# Nanobody variants against a Fido domain

The most distinctive residue of this site was a histidine, set at the head of a loop that ran into a helix bearing lysine and arginine. It belonged to the target, a Fido domain-containing protein from Hyphomicrobiales, and the binder was a nanobody (VHH). All structures and binding effects here were computed, and none was measured.

Target sequence: MSGWRFLDREIALAIHEHVLAAHGGSVGVISEEALEGALRRPLDLARAAPRCDAARLAAATAAGFIRNHPFMQGKKRVALVALELFLADNGYDLAASDEELFVVMSQFAGREIEEEVLAGWVRDHVVSRAARGDRMRA

Starting nanobody: QWQLVESGGGLVQAGGSLRLSCTASGFTSRIETVGWYRQTAGNEREWVAFIFDDGRTHYADSVKGRFTISRDNAKNTVYLQMNSLKPEDTAVYYCAANTFDNDDTLHWGQGTPVTVSS

The predicted pose of the binder on its target:
């Protein structure tokens, strides 16, 4: 139950640096407080709702970077990578392309869908690595 | 062609006020966030304040309570009201924006210098 692996500050900054290197742009941490709040968001959710699943926590991880806005540039791509890394660190893969995830992330960022709808989309596309192995062999 | 045009910078005495404006034109995608960065000589740009398309605002701790960001949607203009100015607020102030379809590349204005004298 308390065995979730959450992203930390150093990993978040590394993701942001990687996103800027790959897609261009300048360095821009808007607020350390916003970054700390973004990182705490999935942790606080796990404490408040111990029965939430990986998809819900992944959505909360992404929402921290979108809603708290700690970076001016590349926030949707940072949120995308952070979501995927959270899932991977916890034994899951996302059975969707980066383009598909970017589209849904853009809808979330534009407030066309809410965090719970993002979580539902993630849940529909998440695969446990053990189950993925069984499905690939079938 | 998109543009972000800043105005309102200048020389002011400590304790004084200035109002910066950032007017957007020519964007083909909807702007999500507009904000202000500032830069002093020899330092990286630091963010100051941002406003989202829904009106929510966020401020750097160094300016909370002294600066207010606001938007006039009819004019595609964002304002930064800077009160109780201090010499350490001296910088070139840049408007920056992103759009809903692409936040990989910030759109930057040319900058407007602000000097706060003792």
């Amino acid at each position: 139950m308390s065995g979730w692996r959450f992203l930390d500050r150093e990993i978040a900054l590394a993701i942001h640096e990687h996103v800027l290197a790959a897609h261009g742009g300048s360095v821009g941490v808007i607020s350390e407080e916003a970054l700390e709040g973004a990182l705490r968001r999935p942790l606080d959710l796990a404490r408040a709702a111990p029965r939430c699943d990986a998809a819900r926590l992944a959505a909360a991880t992404a929402a921290g970077f979108i809603r708290n806005h700690p970076f001016m540039q590349g926030k949707k791509r940072v949120a995308l990578v952070a979501l995927e890394l959270f899932l991977a660190d916890n034994g899951y893969d996302l059975a969707a392309s980066d383009e598909e995830l970017f589209v849904v992330m853009s809808q979330f960022a534009g407030r066309e869908i809410e965090e719970e709808v993002l979580a539902g989309w993630v849940r529909d596309h998440v695969v446990s690595r053990a189950a993925r192995g069984d499905r690939m062999r079938a | 062609q998109w543009q972000l045009v800043e105005s309102g910078g200048g020389l002011v005495q400590a304790g004084g006020s200035l109002r910066l404006s950032c007017t957007a034109s020519g964007f083909t995608s909807r702007i999500e966030t507009v904000g202000w960065y500032r830069q002093t000589a020899g330092n990286e740009r630091e963010w100051v304040a941002f406003i989202f398309d829904d009106g929510r605002t966020h401020y750097a701790d160094s300016v909370k309570g002294r600066f207010t960001i606001s938007r006039d949607n009819a004019k595609n203009t964002v304002y930064l009201q800077m009160n109780s100015l201090k010499p350490e607020d001296t910088a070139v102030y840049y408007c920056a924006a992103n759009t809903f379809d692409n936040d990989d590349t910030l759109h930057w204005g040319q900058g407007t210098p602000v000097t706060v004298s003792s």

Each variant was ranked against the parent sequence, meaning the best design up to that point. The starting nanobody could not be placed on the target with confidence.

## CDR3 and CDR2 aspartates

If D53S/D104G were made in the binder, binding would probably be compromised, according to the prediction. The pair removed an aspartate from CDR2 and another from CDR3. Neither sequence had a reliable pose, so contacts could not explain the drop, and neither mutation could be blamed alone.

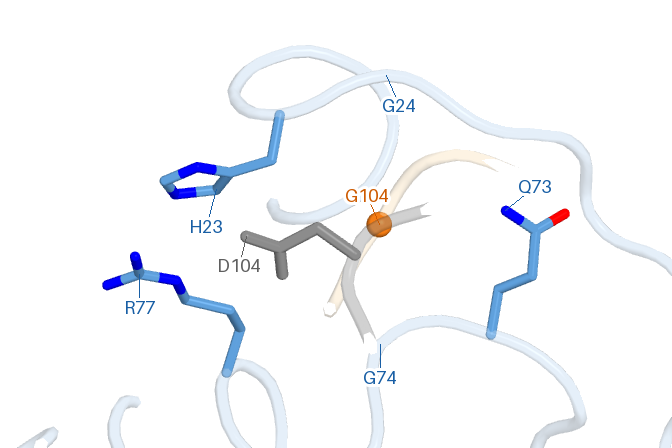
Binder mutation D104G is shown with the old side chain in gray, the new residue in orange, and target H23, G24, Q73, G74 and R77 in blue. These views use one predicted model apiece and draw its polar contacts as dashes; the discussion ignores those that don't recur across predictions.

When D103Y was put into the binder, predicted affinity fell. This exchanged a small CDR3 acid for a large, neutral aromatic. Either charge or size could have mattered, but there was again no trustworthy complex to inspect, and the starting design remained the parent sequence.

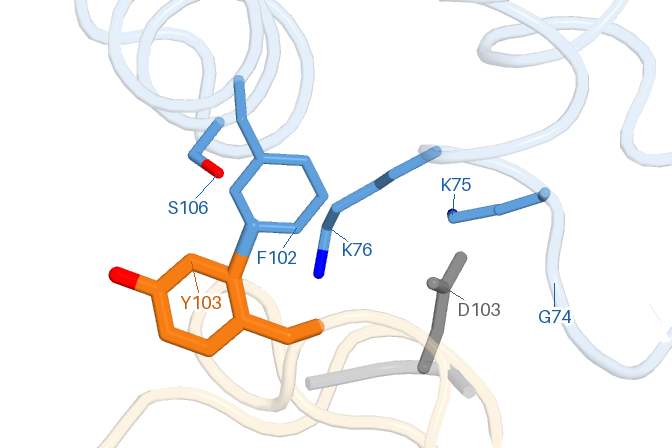
Binder mutation D103Y is shown with target G74, K75, K76, F102 and S106.

For D104E, the computed binding outlook was positive. The nanobody now had a well-defined pose, in which E104 formed a salt bridge with target R77 and used its backbone to hydrogen-bond to target Q73. Glutamate carries the same charge as aspartate on a side chain one methylene longer, so the likely benefit was reach toward the arginine. D104E was carried forward.

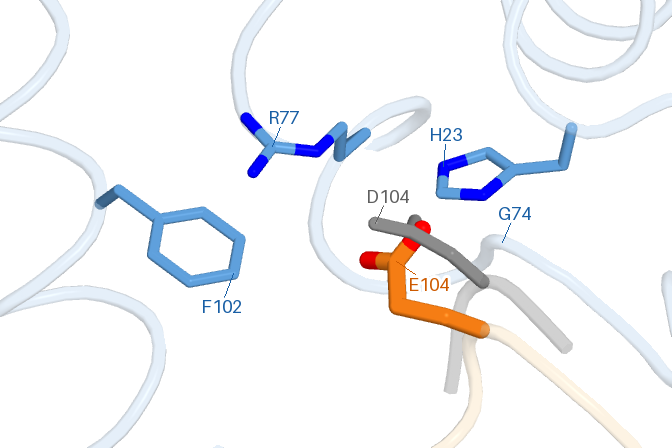
Binder mutation D104E appears with target H23, G74, R77 and F102.

## Around the target's lysines and arginines

The E32Y variant was predicted to be a far worse binder than the parent sequence. E32, in CDR1, had formed a salt bridge with target K75, and with tyrosine there the complex became uncertain. Tyrosine can hydrogen-bond but offers a lysine no negative charge, which suggested that this ion pair helped hold the binder in place.

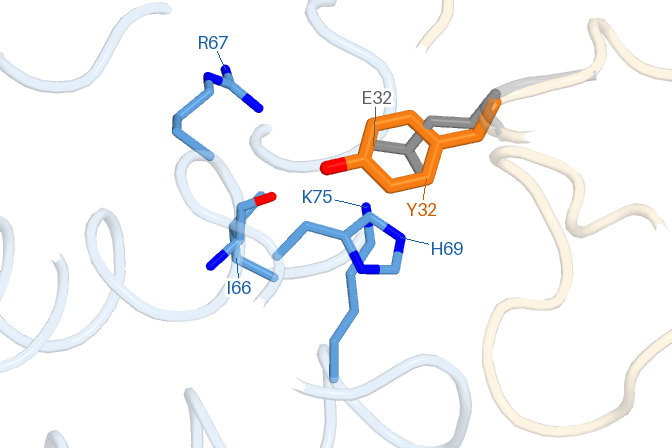
Binder mutation E32Y is laid onto the earlier design's pose, beside target I66, R67, H69 and K75.

Modelled affinity after D101Y was reduced. In the parent sequence, the backbone of this CDR3 residue hydrogen-bonded to target K76, whereas the variant had no dependable pose. A side chain can affect a backbone contact indirectly, and the ring may have changed the loop's preferred shape.

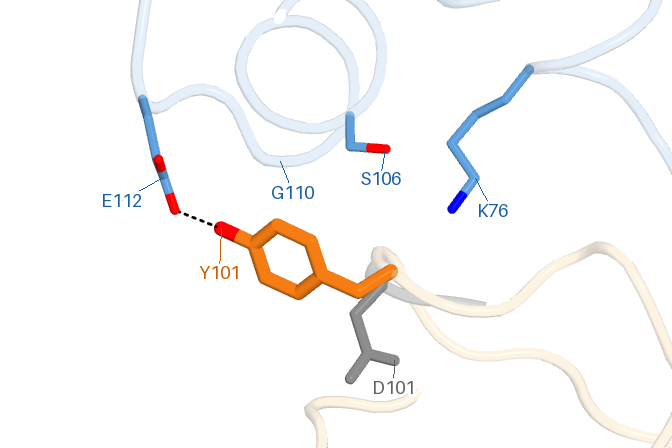
Binder mutation D101Y is shown with target K76, S106, G110 and E112.

If D101T were made instead, binding would also be expected to suffer. The pose was again unresolved, so the bond to target K76 could not be confirmed. Since threonine is small, bulk alone could not account for both results. More likely, aspartate supplied a useful charge or supported the loop's conformation, and it was retained.

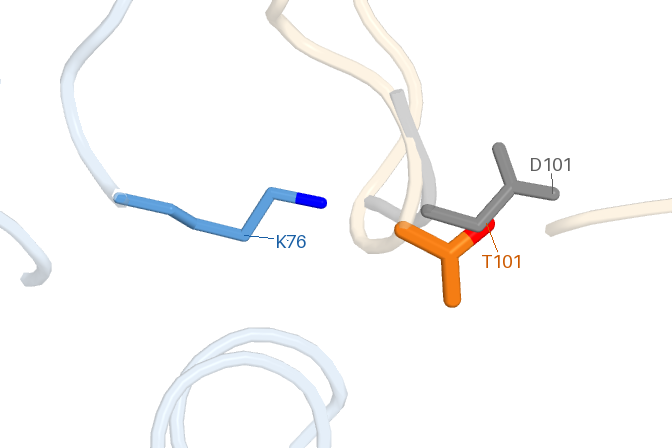
Binder mutation D101T is shown beside target K76.

When E104Y went into the binder, computed affinity fell. E104 had engaged target R77 and Q73, but the tyrosine variant could not be placed reliably. Taken with the earlier aspartate, this suggested that the position needed both length and negative charge.

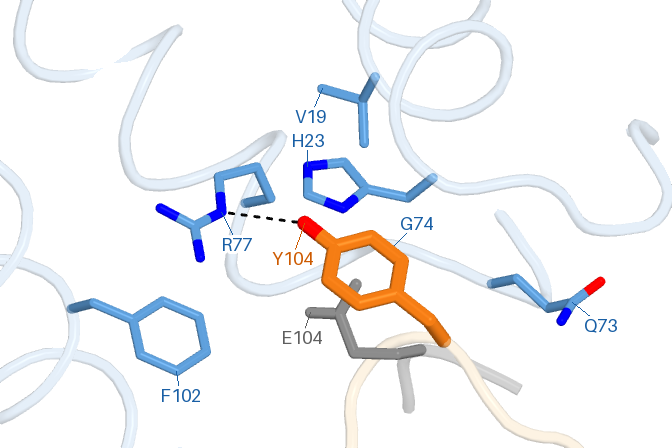
Binder mutation E104Y appears among target V19, H23, Q73, G74, R77 and F102.

The predicted outlook for D53N/F100Y was strongly negative. Binder D53 had made no consistent target contact, and F100 in CDR3 had only grazed target K76, A109, G110 and R111. The variant had no reliable pose, and those sparse contacts did not explain so large a loss. The missing charge, the added hydroxyl or both could have been responsible, and neither mutation was kept.

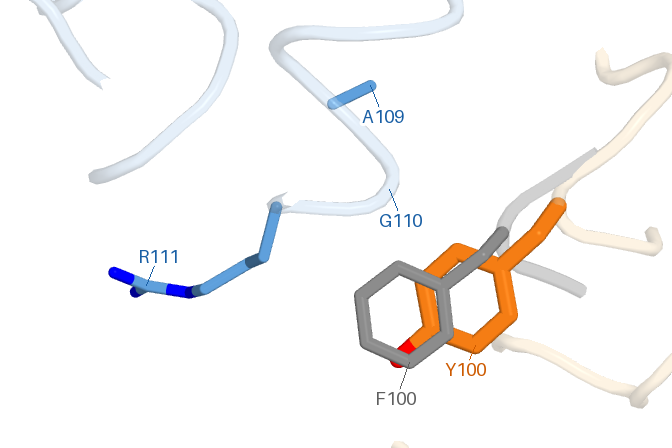
Binder mutation F100Y is shown with target A109, G110 and R111.

## The CDR2 face

The H58L variant was modelled as a worse binder than the parent sequence. H58 had rested against target I30, S31 and A34, while leucine left the binding mode in doubt. Leucine might seem a natural partner for isoleucine and alanine, but this surface apparently suited histidine's flat ring or its ability to hydrogen-bond.

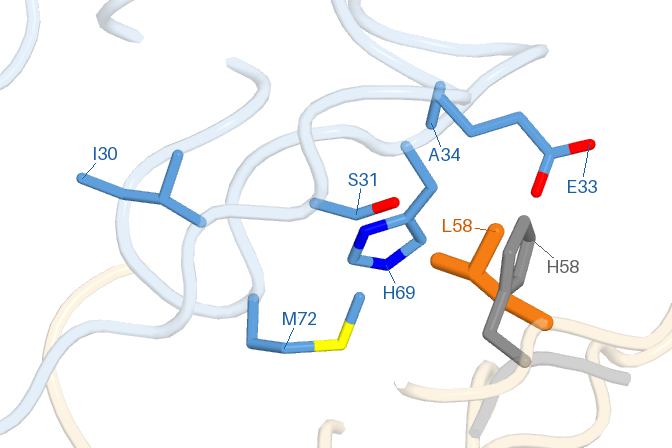
Binder mutation H58L appears with target I30, S31, E33, A34, H69 and M72.

Predicted affinity after R56I was greatly improved. R56 in CDR2 had hydrogen-bonded to the backbone of target R67. Isoleucine instead lay against target H69, the histidine at the head of the loop, and the pose shifted. Binder framework residues Y37 and W47 met target V27, and binder F52 met target I30. In exchange, binder N98 lost a hydrogen bond to target H69, and binder D103 lost packing against target K75 and K76.

The gain may have come from the new fit, or from removing a long, positive side chain near a target arginine. R56I joined D104E in the parent sequence.

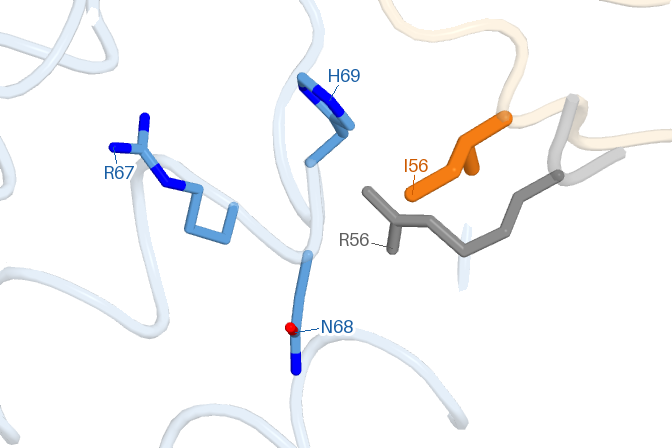
Binder mutation R56I is shown beside target R67, N68 and H69.

## Along the target's histidine loop

If D103E were made, predicted binding would be about the same. Binder D103 had nestled against target G74 with a backbone-to-backbone hydrogen bond, bonded to the backbone of target K75 and K76, and formed a salt bridge with K76. Glutamate bonded to the backbone of G74 and K75 and paired with both lysines.

Elsewhere, binder D54 gained a salt bridge with target R111, while binder E104 lost its links to target H23 and R77 and moved against G24. The gains and losses plausibly cancelled, and D103 stayed.

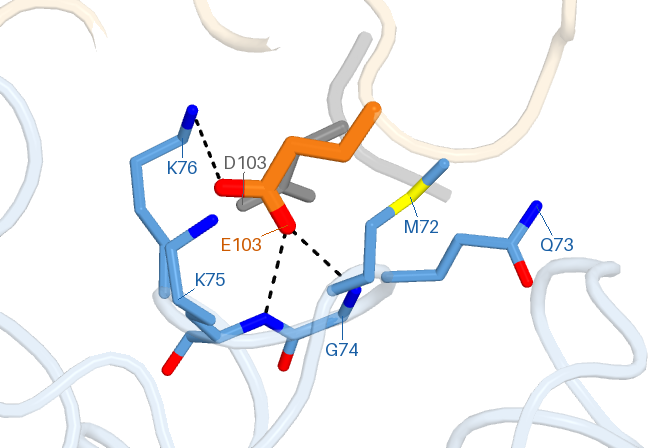
Binder mutation D103E appears with target M72, Q73, G74, K75 and K76.

The N98Y variant was computed to be a far worse binder than the parent sequence. N98, in CDR3, had touched target M72 and hydrogen-bonded to its backbone. Tyrosine contacted M72 and Q73 without that bond. Although binder D54 gained its bridge to target R111, binder W47 lost target V27, and binder F50 and F52 lost target I30. The large ring may have wedged the neighbouring hydrophobic surfaces apart.

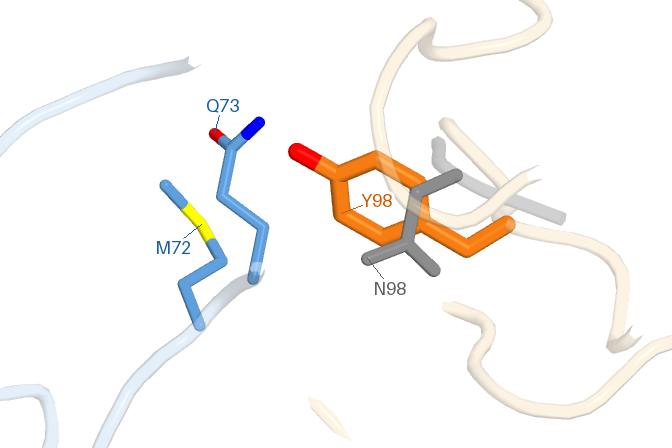
Binder mutation N98Y is shown beside target M72 and Q73.

Expected affinity after I56D was essentially unchanged. Aspartate lay against target H69 as isoleucine had, and the parent sequence kept I56. This helped interpret R56I: since an acid served about as well as a hydrophobic residue, the earlier gain probably owed more to removing arginine than to anything special about isoleucine.

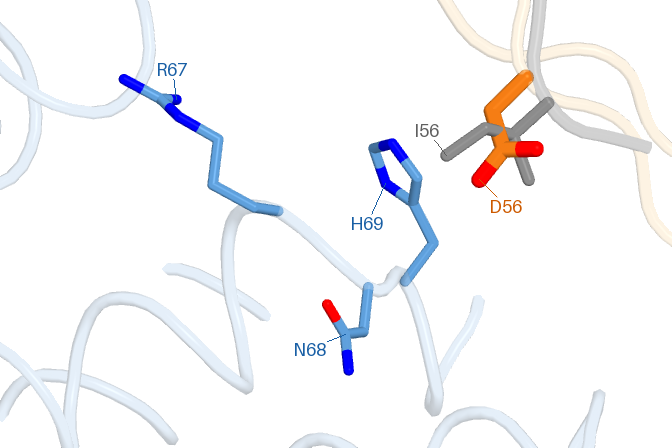
Binder mutation I56D appears with target R67, N68 and H69.

The D103T/L106I variant was predicted to bind far worse than the parent sequence. Threonine only brushed the target from M72 to K75, without the hydrogen bonds and salt bridge of D103. Isoleucine, also in CDR3, kept leucine's contacts with target M72 and Q73. Among the other changes, binder E104 lost its hydrogen bond to target H23. The contacts pointed toward position 103, but the two mutations were not tested separately.

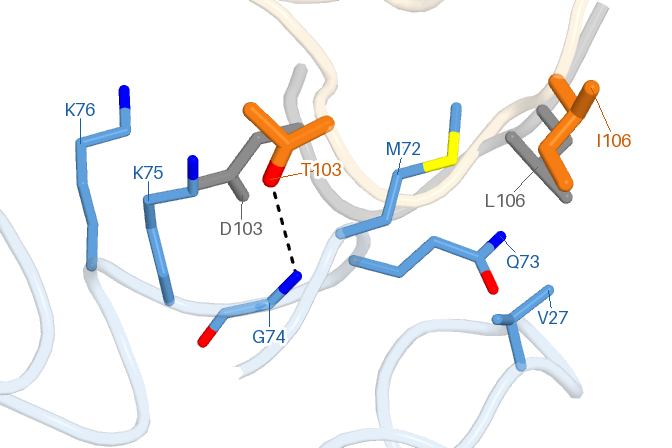
Binder mutations D103T/L106I are shown with target V27, M72, Q73, G74, K75 and K76.

Computed affinity after F52N was improved. The CDR2 phenylalanine had leaned on target I30 and H69. Asparagine gave up I30 but stayed against H69 and added a hydrogen bond to it. Binder E32 and F50 also reached H69, and binder D54 paired with target R111, while binder T33 lost its packing with target M72, and binder Y37 and W47 left target V27.

A smaller, polar side chain seemingly let the binder gather around the histidine, which outweighed the lost hydrophobic contact. F52N was carried forward.

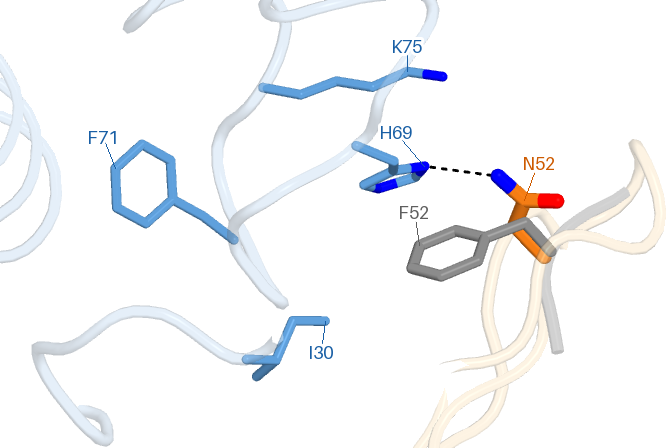
Binder mutation F52N appears with target I30, H69, F71 and K75.

If D103N were made, binding would be expected to suffer badly. In this parent sequence, D103 hydrogen-bonded along the backbone of target G74, K75 and K76, but the asparagine variant had no convincing pose. The two side chains are nearly the same size, which implicated the carboxylate. Backbone NH groups at the start of a helix often favor an anion, and such a preference here would fit the tolerance of glutamate as well as the losses in the tyrosine and threonine variants.

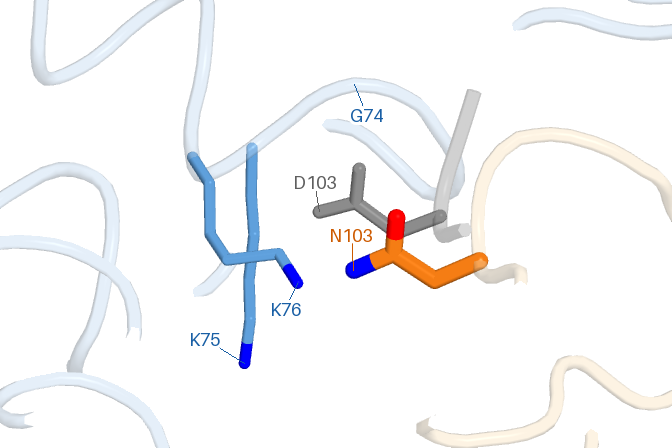
Binder mutation D103N is shown beside target G74, K75 and K76.

When T33A/N98T was put into the binder, predicted affinity rose. Alanine in CDR1, like the threonine before it, made only light contact with target H69 and M72. T98 gave up asparagine's hydrogen bond to the backbone of target M72 and merely skimmed M72 and Q73. These contacts did not explain the gain, and neither mutation could take the credit alone. Both were kept.

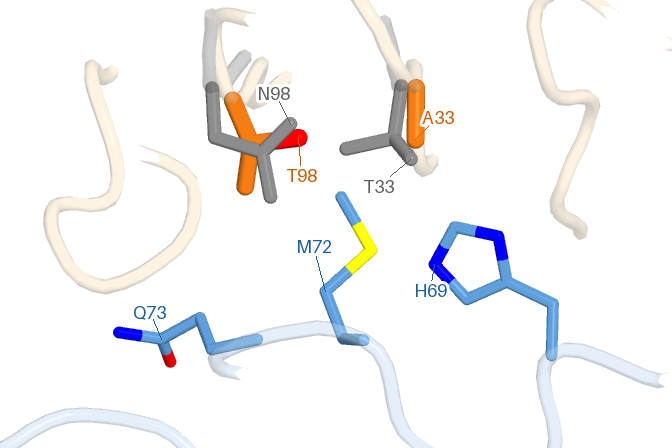
Binder mutations T33A/N98T appear with target H69, M72 and Q73.

## The whole interface

The best design overall carried T33A/F52N/R56I/N98T/D104E. It ranked far above the start in predicted binding, and its interface was modelled with confidence.

Final nanobody: QWQLVESGGGLVQAGGSLRLSCTASGFTSRIEAVGWYRQTAGNEREWVAFINDDGITHYADSVKGRFTISRDNAKNTVYLQMNSLKPEDTAVYYCAATTFDNDETLHWGQGTPVTVSS

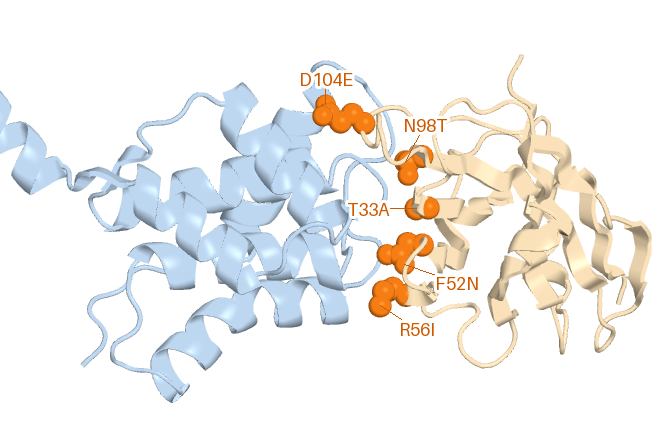
The final complex is shown with the target in pale blue, the binder in pale orange, and the side chains that differ from the start as orange spheres.

The predictions favored well-placed acids facing the target's basic stretch. Binder position 103 wanted aspartate or glutamate against the backbone from target G74 to K76. Position 104 did best with glutamate, which reached target R77 and H23, and binder E32 paired with target K75. Binder D101 outperformed both replacements, while binder D54 bridged to target R111 but was never varied.

Around target H69, the predictions favored a small hydrogen-bonding residue, asparagine, at binder position 52 and either isoleucine or aspartate at 56. They also preferred histidine at 58, which in the final model touched target I30 and S31 and bonded to the backbone of target N68 and H69. Alanine at binder position 33 and threonine at 98 were favored as a pair. Nonpolar packing completed the interface, although none of it was tested singly at these positions: binder W47 and F50 against target I30, binder F100 against target A109 and G110, and binder L106 against target M72 and Q73.

The choices to avoid in the binder, on these predictions, were a neutral residue at 103, arginine at 56, leucine at 58, threonine at 101, and tyrosine at 32, 98, 101 or 104.